A glutamate on a helix of the target, a DUF3253 domain-containing protein from Sphingomonadales, met both CDR1 and CDR3 of the starting nanobody. The rest of the site ran along that helix and onto a second helix and nearby loops. Every gain, loss or tie in binding described here, like every structure, was a computational estimate and not a measurement.

Target sequence: MTEQADGSCDATEAIMTLLAARAADATICPSEVARALAADWRAAMPRVHAAVDRLVDGKHVRLSWKGSLMAARDGPYRIGRSTKPDTPPT

Starting nanobody: ELQLVESGGGLVQAGGSLTVSCAASGRTISDYSMGWSRQAPGKERELVAGIGRRGIILYADTVKGRFTISRDNAKNTLYLQMNSLKPEDTAMYYCAAFRVTAYGLEVDYWGQGTQVTVSG

Folding the sequences together gives this model.
């Protein structure tokens, strides 16, 4: 099995592609991302969380839960685009 | 360098089906994340379907269940099967090869587009 050479790159790809395919103010849940990565999506959840933490640290995405923004991942969350919605898809 | 040429667009009645194709040359599409974007007059270009290098398939909510993206690596061709078409699907459809980074999608190559018009 030679796929997964960089699992955090695959998770980043899934996150950013899903966000690009949704409305600018939409959010996605981490389990959606994990299901895109693997049939055994539970095993993919740590890779998703790690990619999310890196993306939040770099200010590339923002997290929320029940409509309230979160500075960092702590418990349940949803993933949204950053506050600059004019970043073009490329 | 990669060149992308779309075909298969046309006029179709609402409820109908259409397949658009994107023939690639110069490089192998399996090395890229590939996708279809569309742009209707007066609207922003929007990604409707993507397929990653490792086979991750993703759709916009507005087309999920009606559109199917696929690729044929032997023919170096990307496809979009569009079923249950609606007038709202009327747009220029562009094939794209892109990279995904922490900063977003970065399109390296665009095709020139193929027009899909849904009447009805």
């Amino acid at each position: 099995m030679t796929e997964q050479a960089d699992g955090s790159c695959d998770a980043t790809e899934a996150i950013m592609t899903l966000l690009a395919a949704r409305a600018a103010d939409a959010t996605i849940c981490p389990s959606e991302v994990a299901r895109a990565l693997a049939a055994d999506w539970r095993a993919a959840m740590p890779r998703v969380h790690a990619a999310v933490d890196r993306l939040v640290d770099g200010k590339h995405v923002r997290l929320s839960w029940k409509g309230s923004l979160m500075a960092a991942r702590d418990g349940p969350y949803r993933i949204g685009r950053s506050t600059k919605p004019d970043t073009p898809p490329t | 360098e990669l060149q992308l040429v779309e075909s298969g667009g046309g006029l179709v009645q609402a409820g109908g089906s259409l397949t658009v194709s994107c023939a690639a040359s110069g490089r192998t599409i399996s090395d890229y994340s590939m996708g279809w974007s569309r742009q209707a007059p007066g609207k922003e270009r929007e990604l409707v379907a993507g397929i990653g290098r490792r086979g991750i398939i993703l759709y916009a909510d507005t087309v999920k269940g009606r559109f199917t993206i696929s690729r044929d690596n032997a023919k170096n061709t990307l496809y979009l099967q569009m079923n249950s078409l609606k007038p709202e699907d009327t747009a220029m459809y562009y094939c794209a090869a892109f990279r995904v980074t922490a900063y977003g999608l970065e399109v390296d190559y665009w095709g020139q587009g193929t027009q899909v018009t849904v009447s009805g």

Residues are numbered sequentially along each chain, not by an antibody scheme. At the start, the binder's CDR2 lay across target Asp10, Ala14, Thr17, Leu18, Ala36 and Leu37, while CDR3 covered target Glu13, Met16, Thr17, Ala20 and His60. Binder Ser33 hydrogen-bonded to that glutamate, Glu13, and framework Asp61 formed a salt bridge with target Arg22. Each candidate was made from, and compared with, the baseline: the best design up to that point. All mutations were in the binder.

## Candidate 1: Val100Thr

Relative to the baseline, Val100Thr was predicted to bind worse. In CDR3, Val100 had rested against target Glu13 and Met16, whereas the mutant could not be placed reliably on the target. Threonine has much the same shape but trades a methyl for a hydroxyl, which may have suited the nonpolar methionine less well.

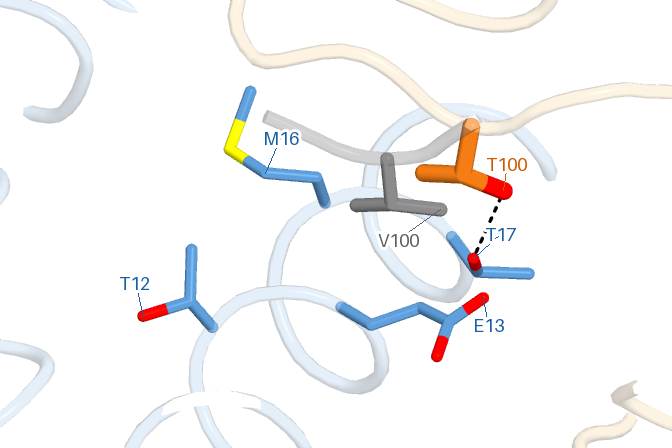
Val100Thr beside target Glu13 and Met16, with the old side chain in gray, the new one in orange and target residues in blue. Each close-up shows one of several predicted models, with close polar atoms joined by dashes; the text follows the consensus of the predictions, so the two can differ.

## Candidate 2: Thr101Trp

In the Thr101Trp variant, modelled recognition of the target was poorer than in the baseline. This CDR3 threonine had only grazed target Met16, so there was little direct contact to lose. The large indole may have been hard for the loop to accommodate, but no trustworthy structure emerged to show this.

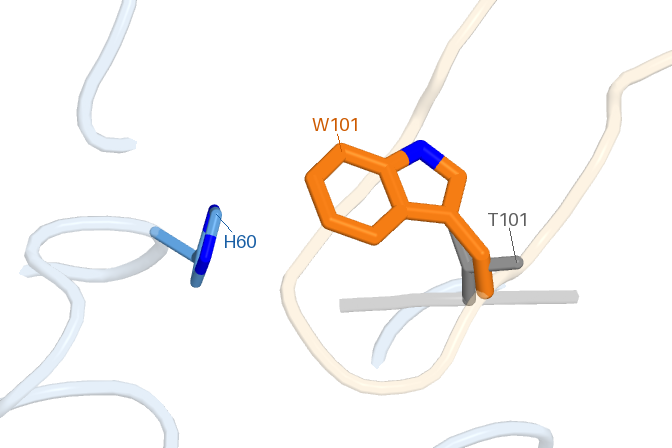
Thr101Trp shown with target His60.

## Candidate 3: Phe98Asn

Phe98Asn rendered the binder less potent than the baseline in the predictions. Phe98, in CDR3, had made only glancing contact with target Thr17, and the mutant's position on the target was uncertain. That contact hardly explained the loss; possibly the ring supported the loop in a way a small amide could not.

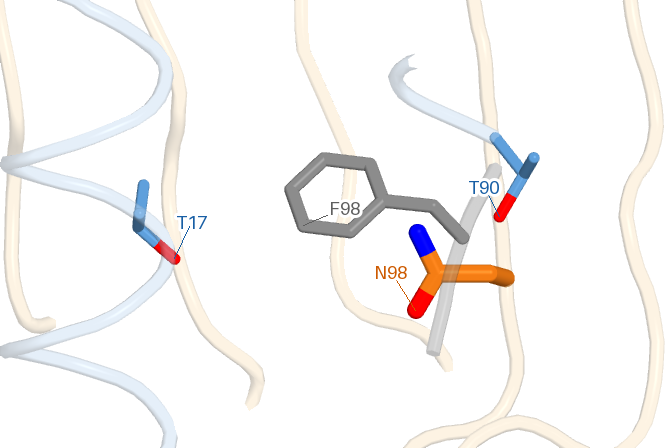
Phe98Asn laid onto the earlier design's pose, with target Thr17 and Thr90.

## Candidate 4: Leu105Phe

Given Leu105Phe, the binder was expected to hold the target less well. Leu105 of CDR3 had sat against target Thr17 and Ala20, about a helical turn apart. No dependable arrangement was found for the mutant, so a poor fit of the broader, stiffer ring on these small side chains remained an inference.

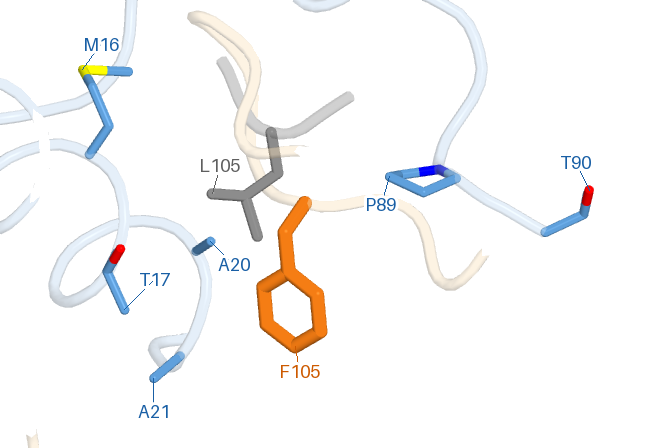
Leu105Phe near target Met16, Thr17, Ala20 and Ala21.

## Candidate 5: Val107Thr

Val107Thr was computed to bind about as well as the baseline, and was not kept. This CDR3 valine had no persistent contact with the target, which may be why a polar residue of similar size was tolerated. The mutant complex itself was too uncertain to interpret.

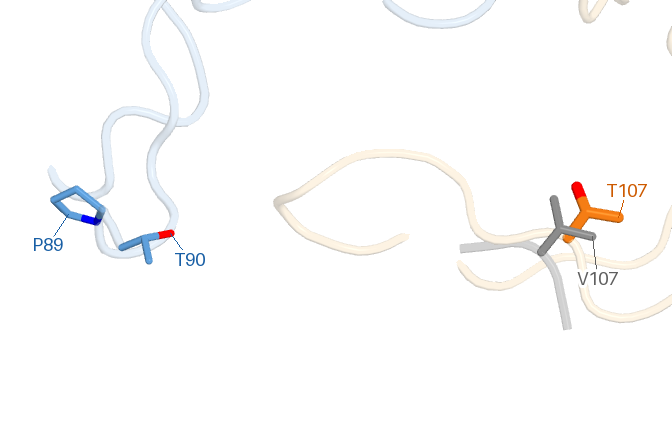
Val107Thr with target Pro89 and Thr90.

## Candidate 6: Val100Ile

With Val100Ile, predicted recognition fell below that of the baseline. Isoleucine added a carbon where valine had met target Glu13 and Met16, and its own contacts could not be established. Since threonine had also done worse, the position seemed to prefer a side chain both nonpolar and compact.

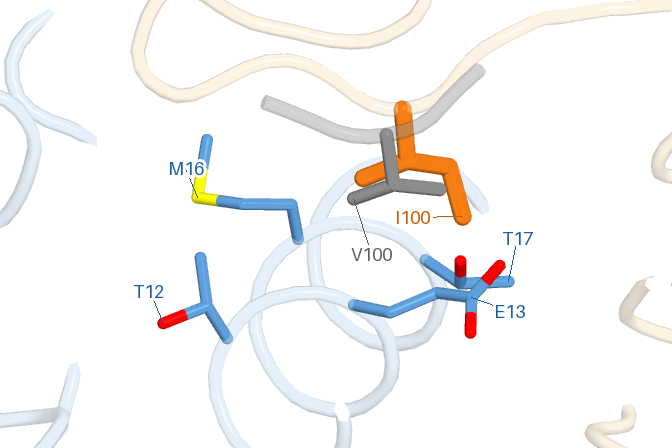
Val100Ile alongside target Thr12, Glu13, Met16 and Thr17.

## Candidate 7: Phe98Met

Phe98Met left the nanobody a weaker predicted binder than the baseline. The ring's light touch on target Thr17 again explained little, and the mutant had no well-defined placement. As neither polar asparagine nor flexible, nonpolar methionine matched phenylalanine, the ring's shape or rigidity may have mattered.

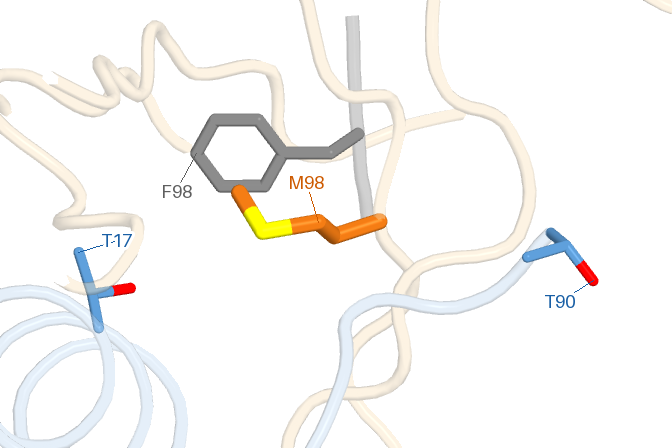
Phe98Met with target Thr17 and Thr90.

## Candidate 8: Leu58Val

Given Leu58Val, the binder was expected to bind the target better, and this became the baseline. In CDR2, leucine had spread over target Ala14, Thr17, Leu18 and Ala36, while valine kept to Thr17 and Leu18. The shorter, still nonpolar side chain may have let the loop settle more comfortably against the helix despite its reduced reach.

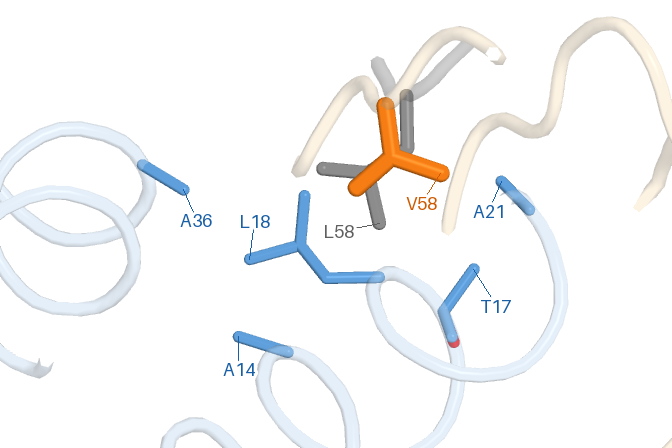
Leu58Val among target Ala14, Thr17, Leu18 and Ala36.

## Candidate 9: Ile56Phe

Relative to the baseline, Ile56Phe was predicted to bind far better, and it was carried forward with Leu58Val. The CDR2 isoleucine had by then been lying against target Asp10, Ala14 and Leu37; phenylalanine instead covered Glu13, Ala14 and Thr17. A small alanine leaves room on a helix face, which a flat ring plausibly filled.

Elsewhere, binder Ile57 gained a backbone hydrogen bond with target Ala36, and binder Phe98 closed onto target Thr17. The hydrogen bond from binder Ser33 to target Glu13 and the salt bridge from binder Arg54 to target Asp10 were lost, apparently at an affordable cost.

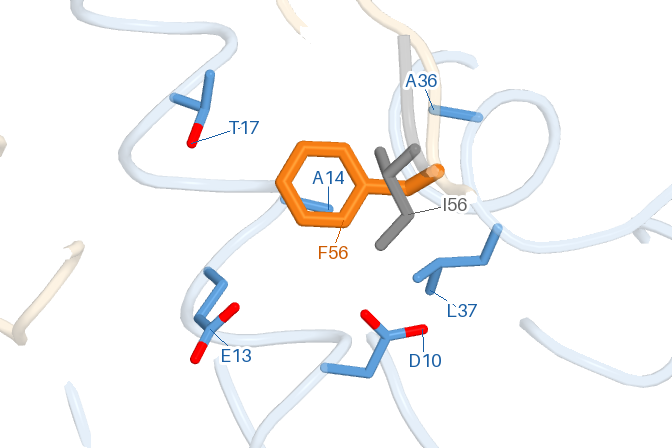
Ile56Phe with target Asp10, Glu13, Ala14, Thr17 and Leu37.

## Candidate 10: Ile57Phe

In the Ile57Phe variant, computed recognition was far poorer than in the baseline. The backbone hydrogen bond between this CDR2 position and target Ala36 gave way to marginal contact, although binder Arg54 regained its salt bridge with target Asp10. The ring found no real partner on the target, and its bulk may have disturbed the loop.

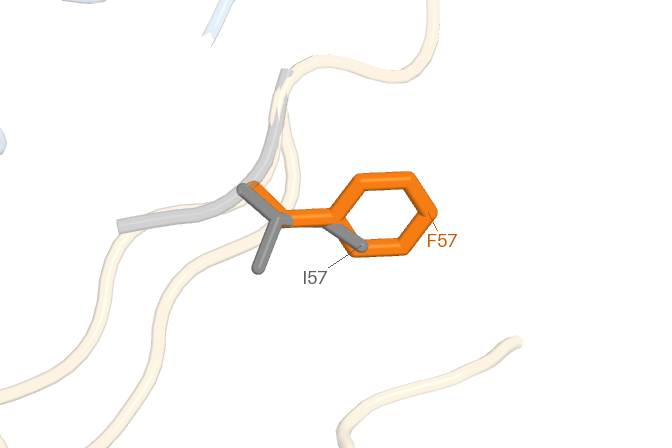
Ile57Phe, with no target residue near enough to be drawn.

## Candidate 11: Gly52Thr

Gly52Thr made the binder less potent than the baseline, as modelled. The CDR2 glycine had no lasting contact, whereas threonine pressed against target Glu13 and hydrogen-bonded to it. Binder Phe56 left Glu13 and picked up target Leu18 and Ala36, and binder Arg54 paired with target Asp10.

However, backbone hydrogen bonds from binder Ile57 to target Ala36 and from binder Tyr59 to target Arg22 disappeared. The added side chain seemed to win its contacts by displacing the rest of CDR2.

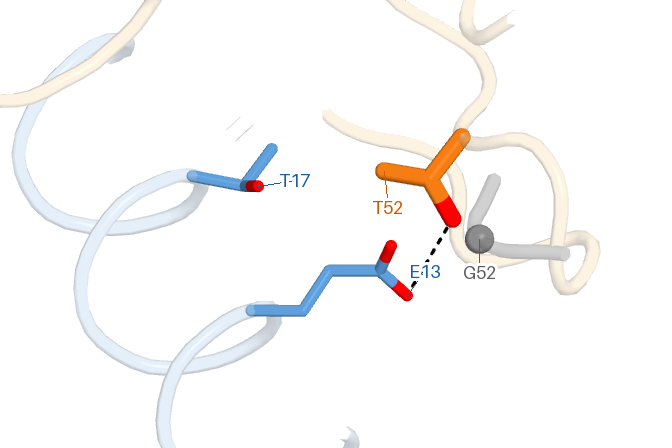
Gly52Thr next to target Glu13 and Thr17.

## Candidate 12: Ala102Asn

Given Ala102Asn, the binder was expected to bind much as before, so the baseline stood. Asparagine preserved this CDR3 position's packing and backbone hydrogen bond with target His60 and also reached target Leu55. Binder Leu105 gained contact with target Thr17, but binder Ile57 lost its backbone bond to target Ala36, and the changes may have offset each other.

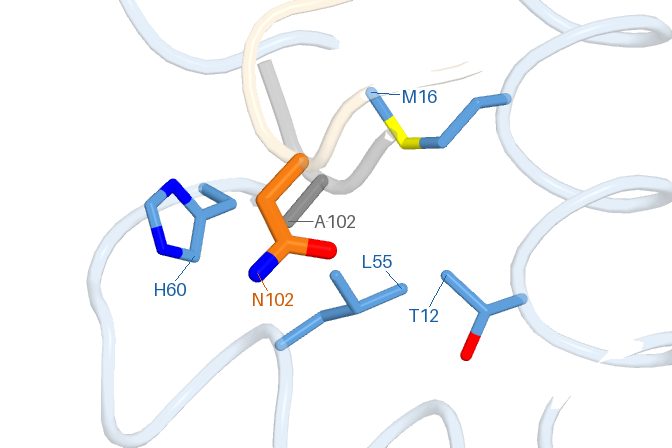
Ala102Asn with target Thr12, Met16, Leu55 and His60.

## Candidate 13: Ile57Gly

Compared with the baseline, Ile57Gly was predicted to bind better, and it joined Ile56Phe/Leu58Val. Glycine gave up the backbone hydrogen bond with target Ala36 and merely brushed that residue. In return, binder Ser33 and the backbone of binder Arg53 hydrogen-bonded to target Glu13, Arg54 bridged to target Asp10, and binder Asp61 no longer sat near the like-charged target Glu32.

Phenylalanine here had lost the same bond and gained the same bridge, so those changes could not explain the difference. More plausibly, glycine's small size and flexibility helped the binder engage Glu13.

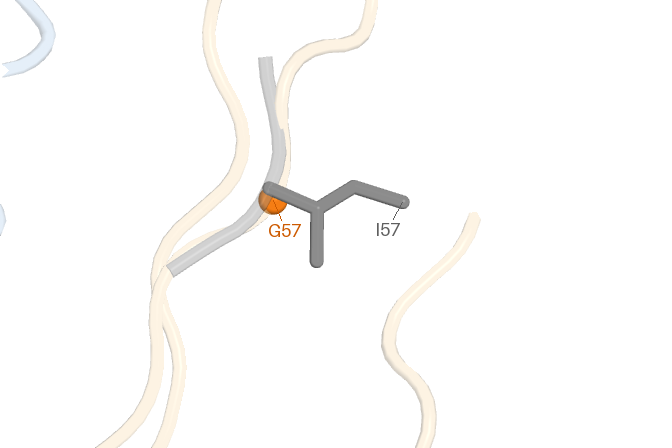
Ile57Gly, with no target residue within drawing range.

## Candidate 14: Tyr59Met

In the Tyr59Met variant, predicted recognition was far poorer than in the baseline. The backbone hydrogen bond from this CDR2 position to target Arg22 survived, but binder Phe56 came away from target Ala36 and binder Phe98 from target Thr17. The tyrosine may therefore have acted indirectly, bracing the nanobody's binding face.

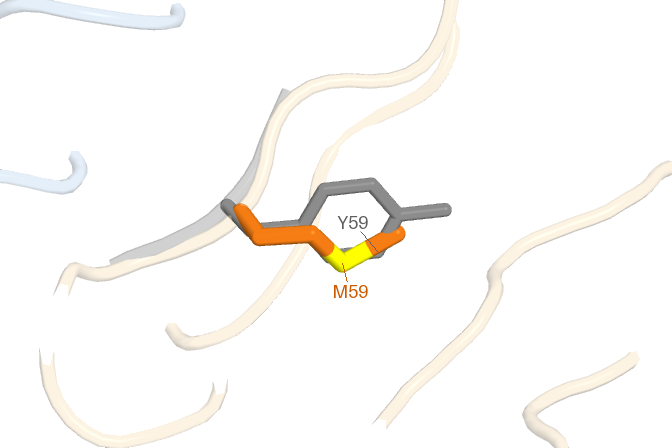
Tyr59Met, with no target residue close enough to appear.

## Candidate 15: Tyr103Met

Tyr103Met left the binder about as potent as the baseline in the calculations, and was not adopted. Both side chains leaned on target His60 from CDR3. That contact apparently needed neither an aromatic ring nor a hydroxyl.

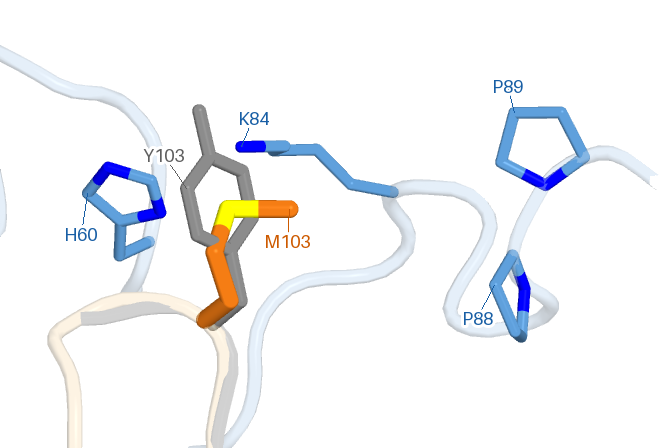
Tyr103Met with target His60, Lys84, Pro88 and Pro89.

## Candidate 16: Phe56Arg

Given Phe56Arg, the binder was expected to bind about equally well, and phenylalanine stayed. In this baseline the ring touched target Glu13, Ala14, Ala36 and Leu37. Arginine lay instead along target Ala36, Ala38 and Ala39, with a hydrogen bond between its backbone and that of Ala36. This alternative footing seemed to compensate for the ring's contacts.

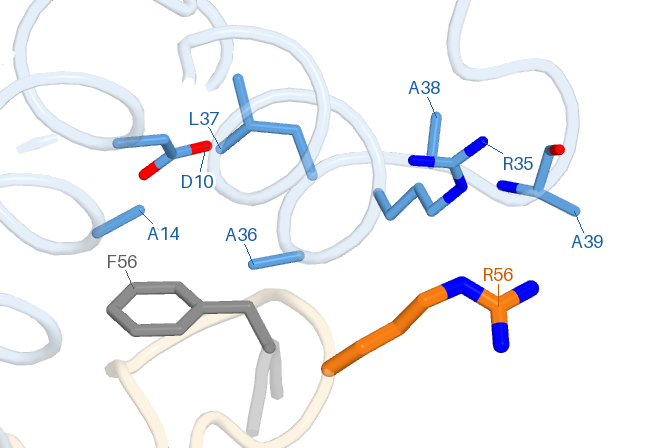
Phe56Arg near target Ala14, Ala36, Leu37, Ala38 and Ala39.

## Candidate 17: Gly50Asp

Relative to the baseline, Gly50Asp was computed to bind far worse. The CDR2 glycine had just skimmed target Thr17, and the mutant yielded no credible binding geometry. Aspartate may have forced both bulk and a poorly solvated charge into a tight space.

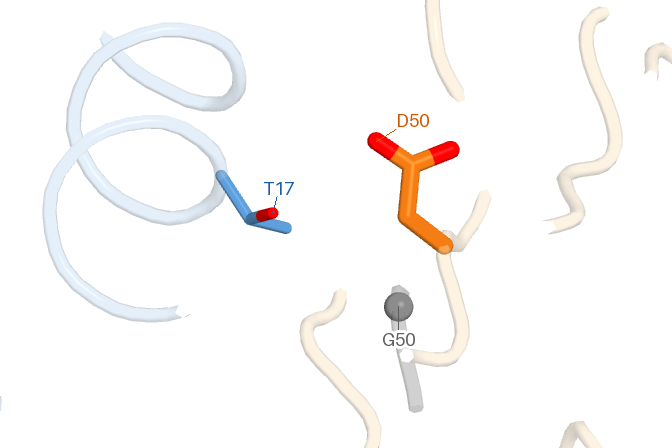
Gly50Asp beside target Thr17.

## Candidate 18: Gly52Thr with Gly57 in place

When Gly52Thr was tried on the newer baseline, modelled recognition was far poorer. Where glycine had scarcely reached target Glu13, threonine packed against it, this time without a hydrogen bond. Binder Phe56 lost target Glu13 and Ala14, and binder Asp61 moved near the like-charged target Glu32. In both backgrounds, threonine appeared to crowd the ring off Glu13.

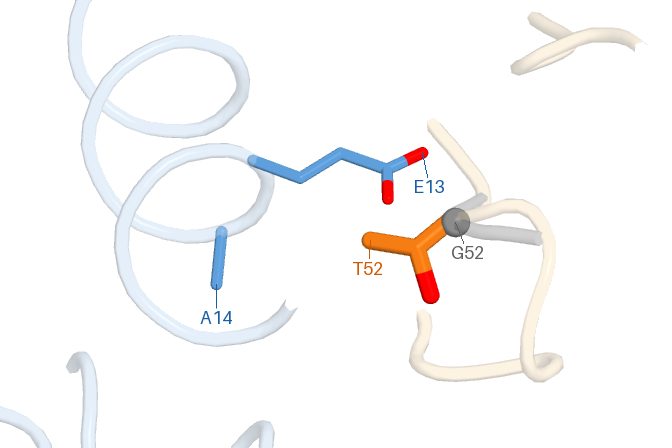
Gly52Thr with target Glu13 and Ala14.

## Candidate 19: Arg53Asn

Arg53Asn lowered the binder's predicted potency relative to the baseline. The CDR2 arginine had held target Glu13 through a salt bridge and a backbone hydrogen bond, while asparagine made no consistent contact. A short, neutral side chain presumably lacked the reach and charge that this acidic patch favored.

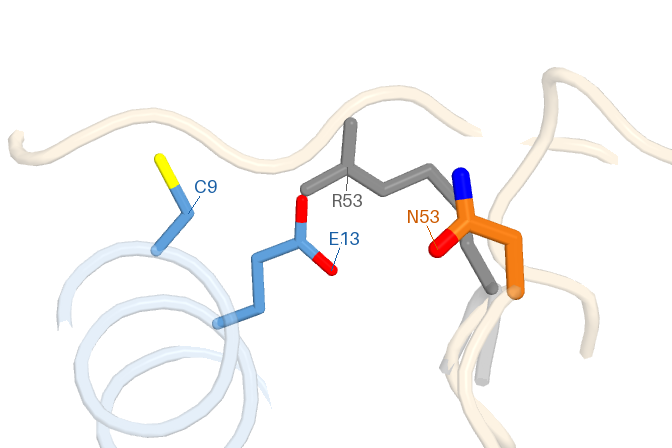
Arg53Asn with target Cys9 and Glu13.

## The resulting design

The best design overall was candidate 13, carrying Ile56Phe/Ile57Gly/Leu58Val. It was predicted to bind far better than the start, and its interface was modelled with moderate confidence.

Final nanobody: ELQLVESGGGLVQAGGSLTVSCAASGRTISDYSMGWSRQAPGKERELVAGIGRRGFGVYADTVKGRFTISRDNAKNTLYLQMNSLKPEDTAMYYCAAFRVTAYGLEVDYWGQGTQVTVSG

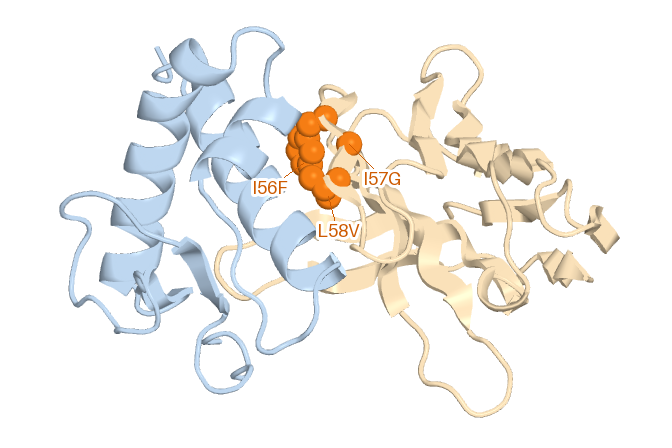
The whole final complex, with the target in pale blue, the binder in pale orange and the side chains changed by Ile56Phe/Ile57Gly/Leu58Val as orange spheres.

The predictions favored a binder that met target Asp10 and Glu13 with positive Arg54 and Arg53 and the hydroxyl of Ser33. Beside these, they preferred a large side chain at binder position 56 (phenylalanine, with arginine about equal), glycine at 57, and a compact valine at 58 against target Thr17 and Leu18. Binder Asp61 and the backbone of Tyr59 held target Arg22, while framework Leu47 covered target Ala20 and Ala21, and framework Lys64 paired with target Glu32.

In CDR3, the predictions favored Val100 against target Glu13 and Met16 and Leu105 against target Ala20, with more latitude at binder positions 102 and 103 around target His60. In the binder, they argued against replacing the rings of Tyr59 or Phe98, removing the charge at 53, adding polarity at 100, adding bulk at 57, 100, 101 or 105, and filling the space left by Gly50 and Gly52.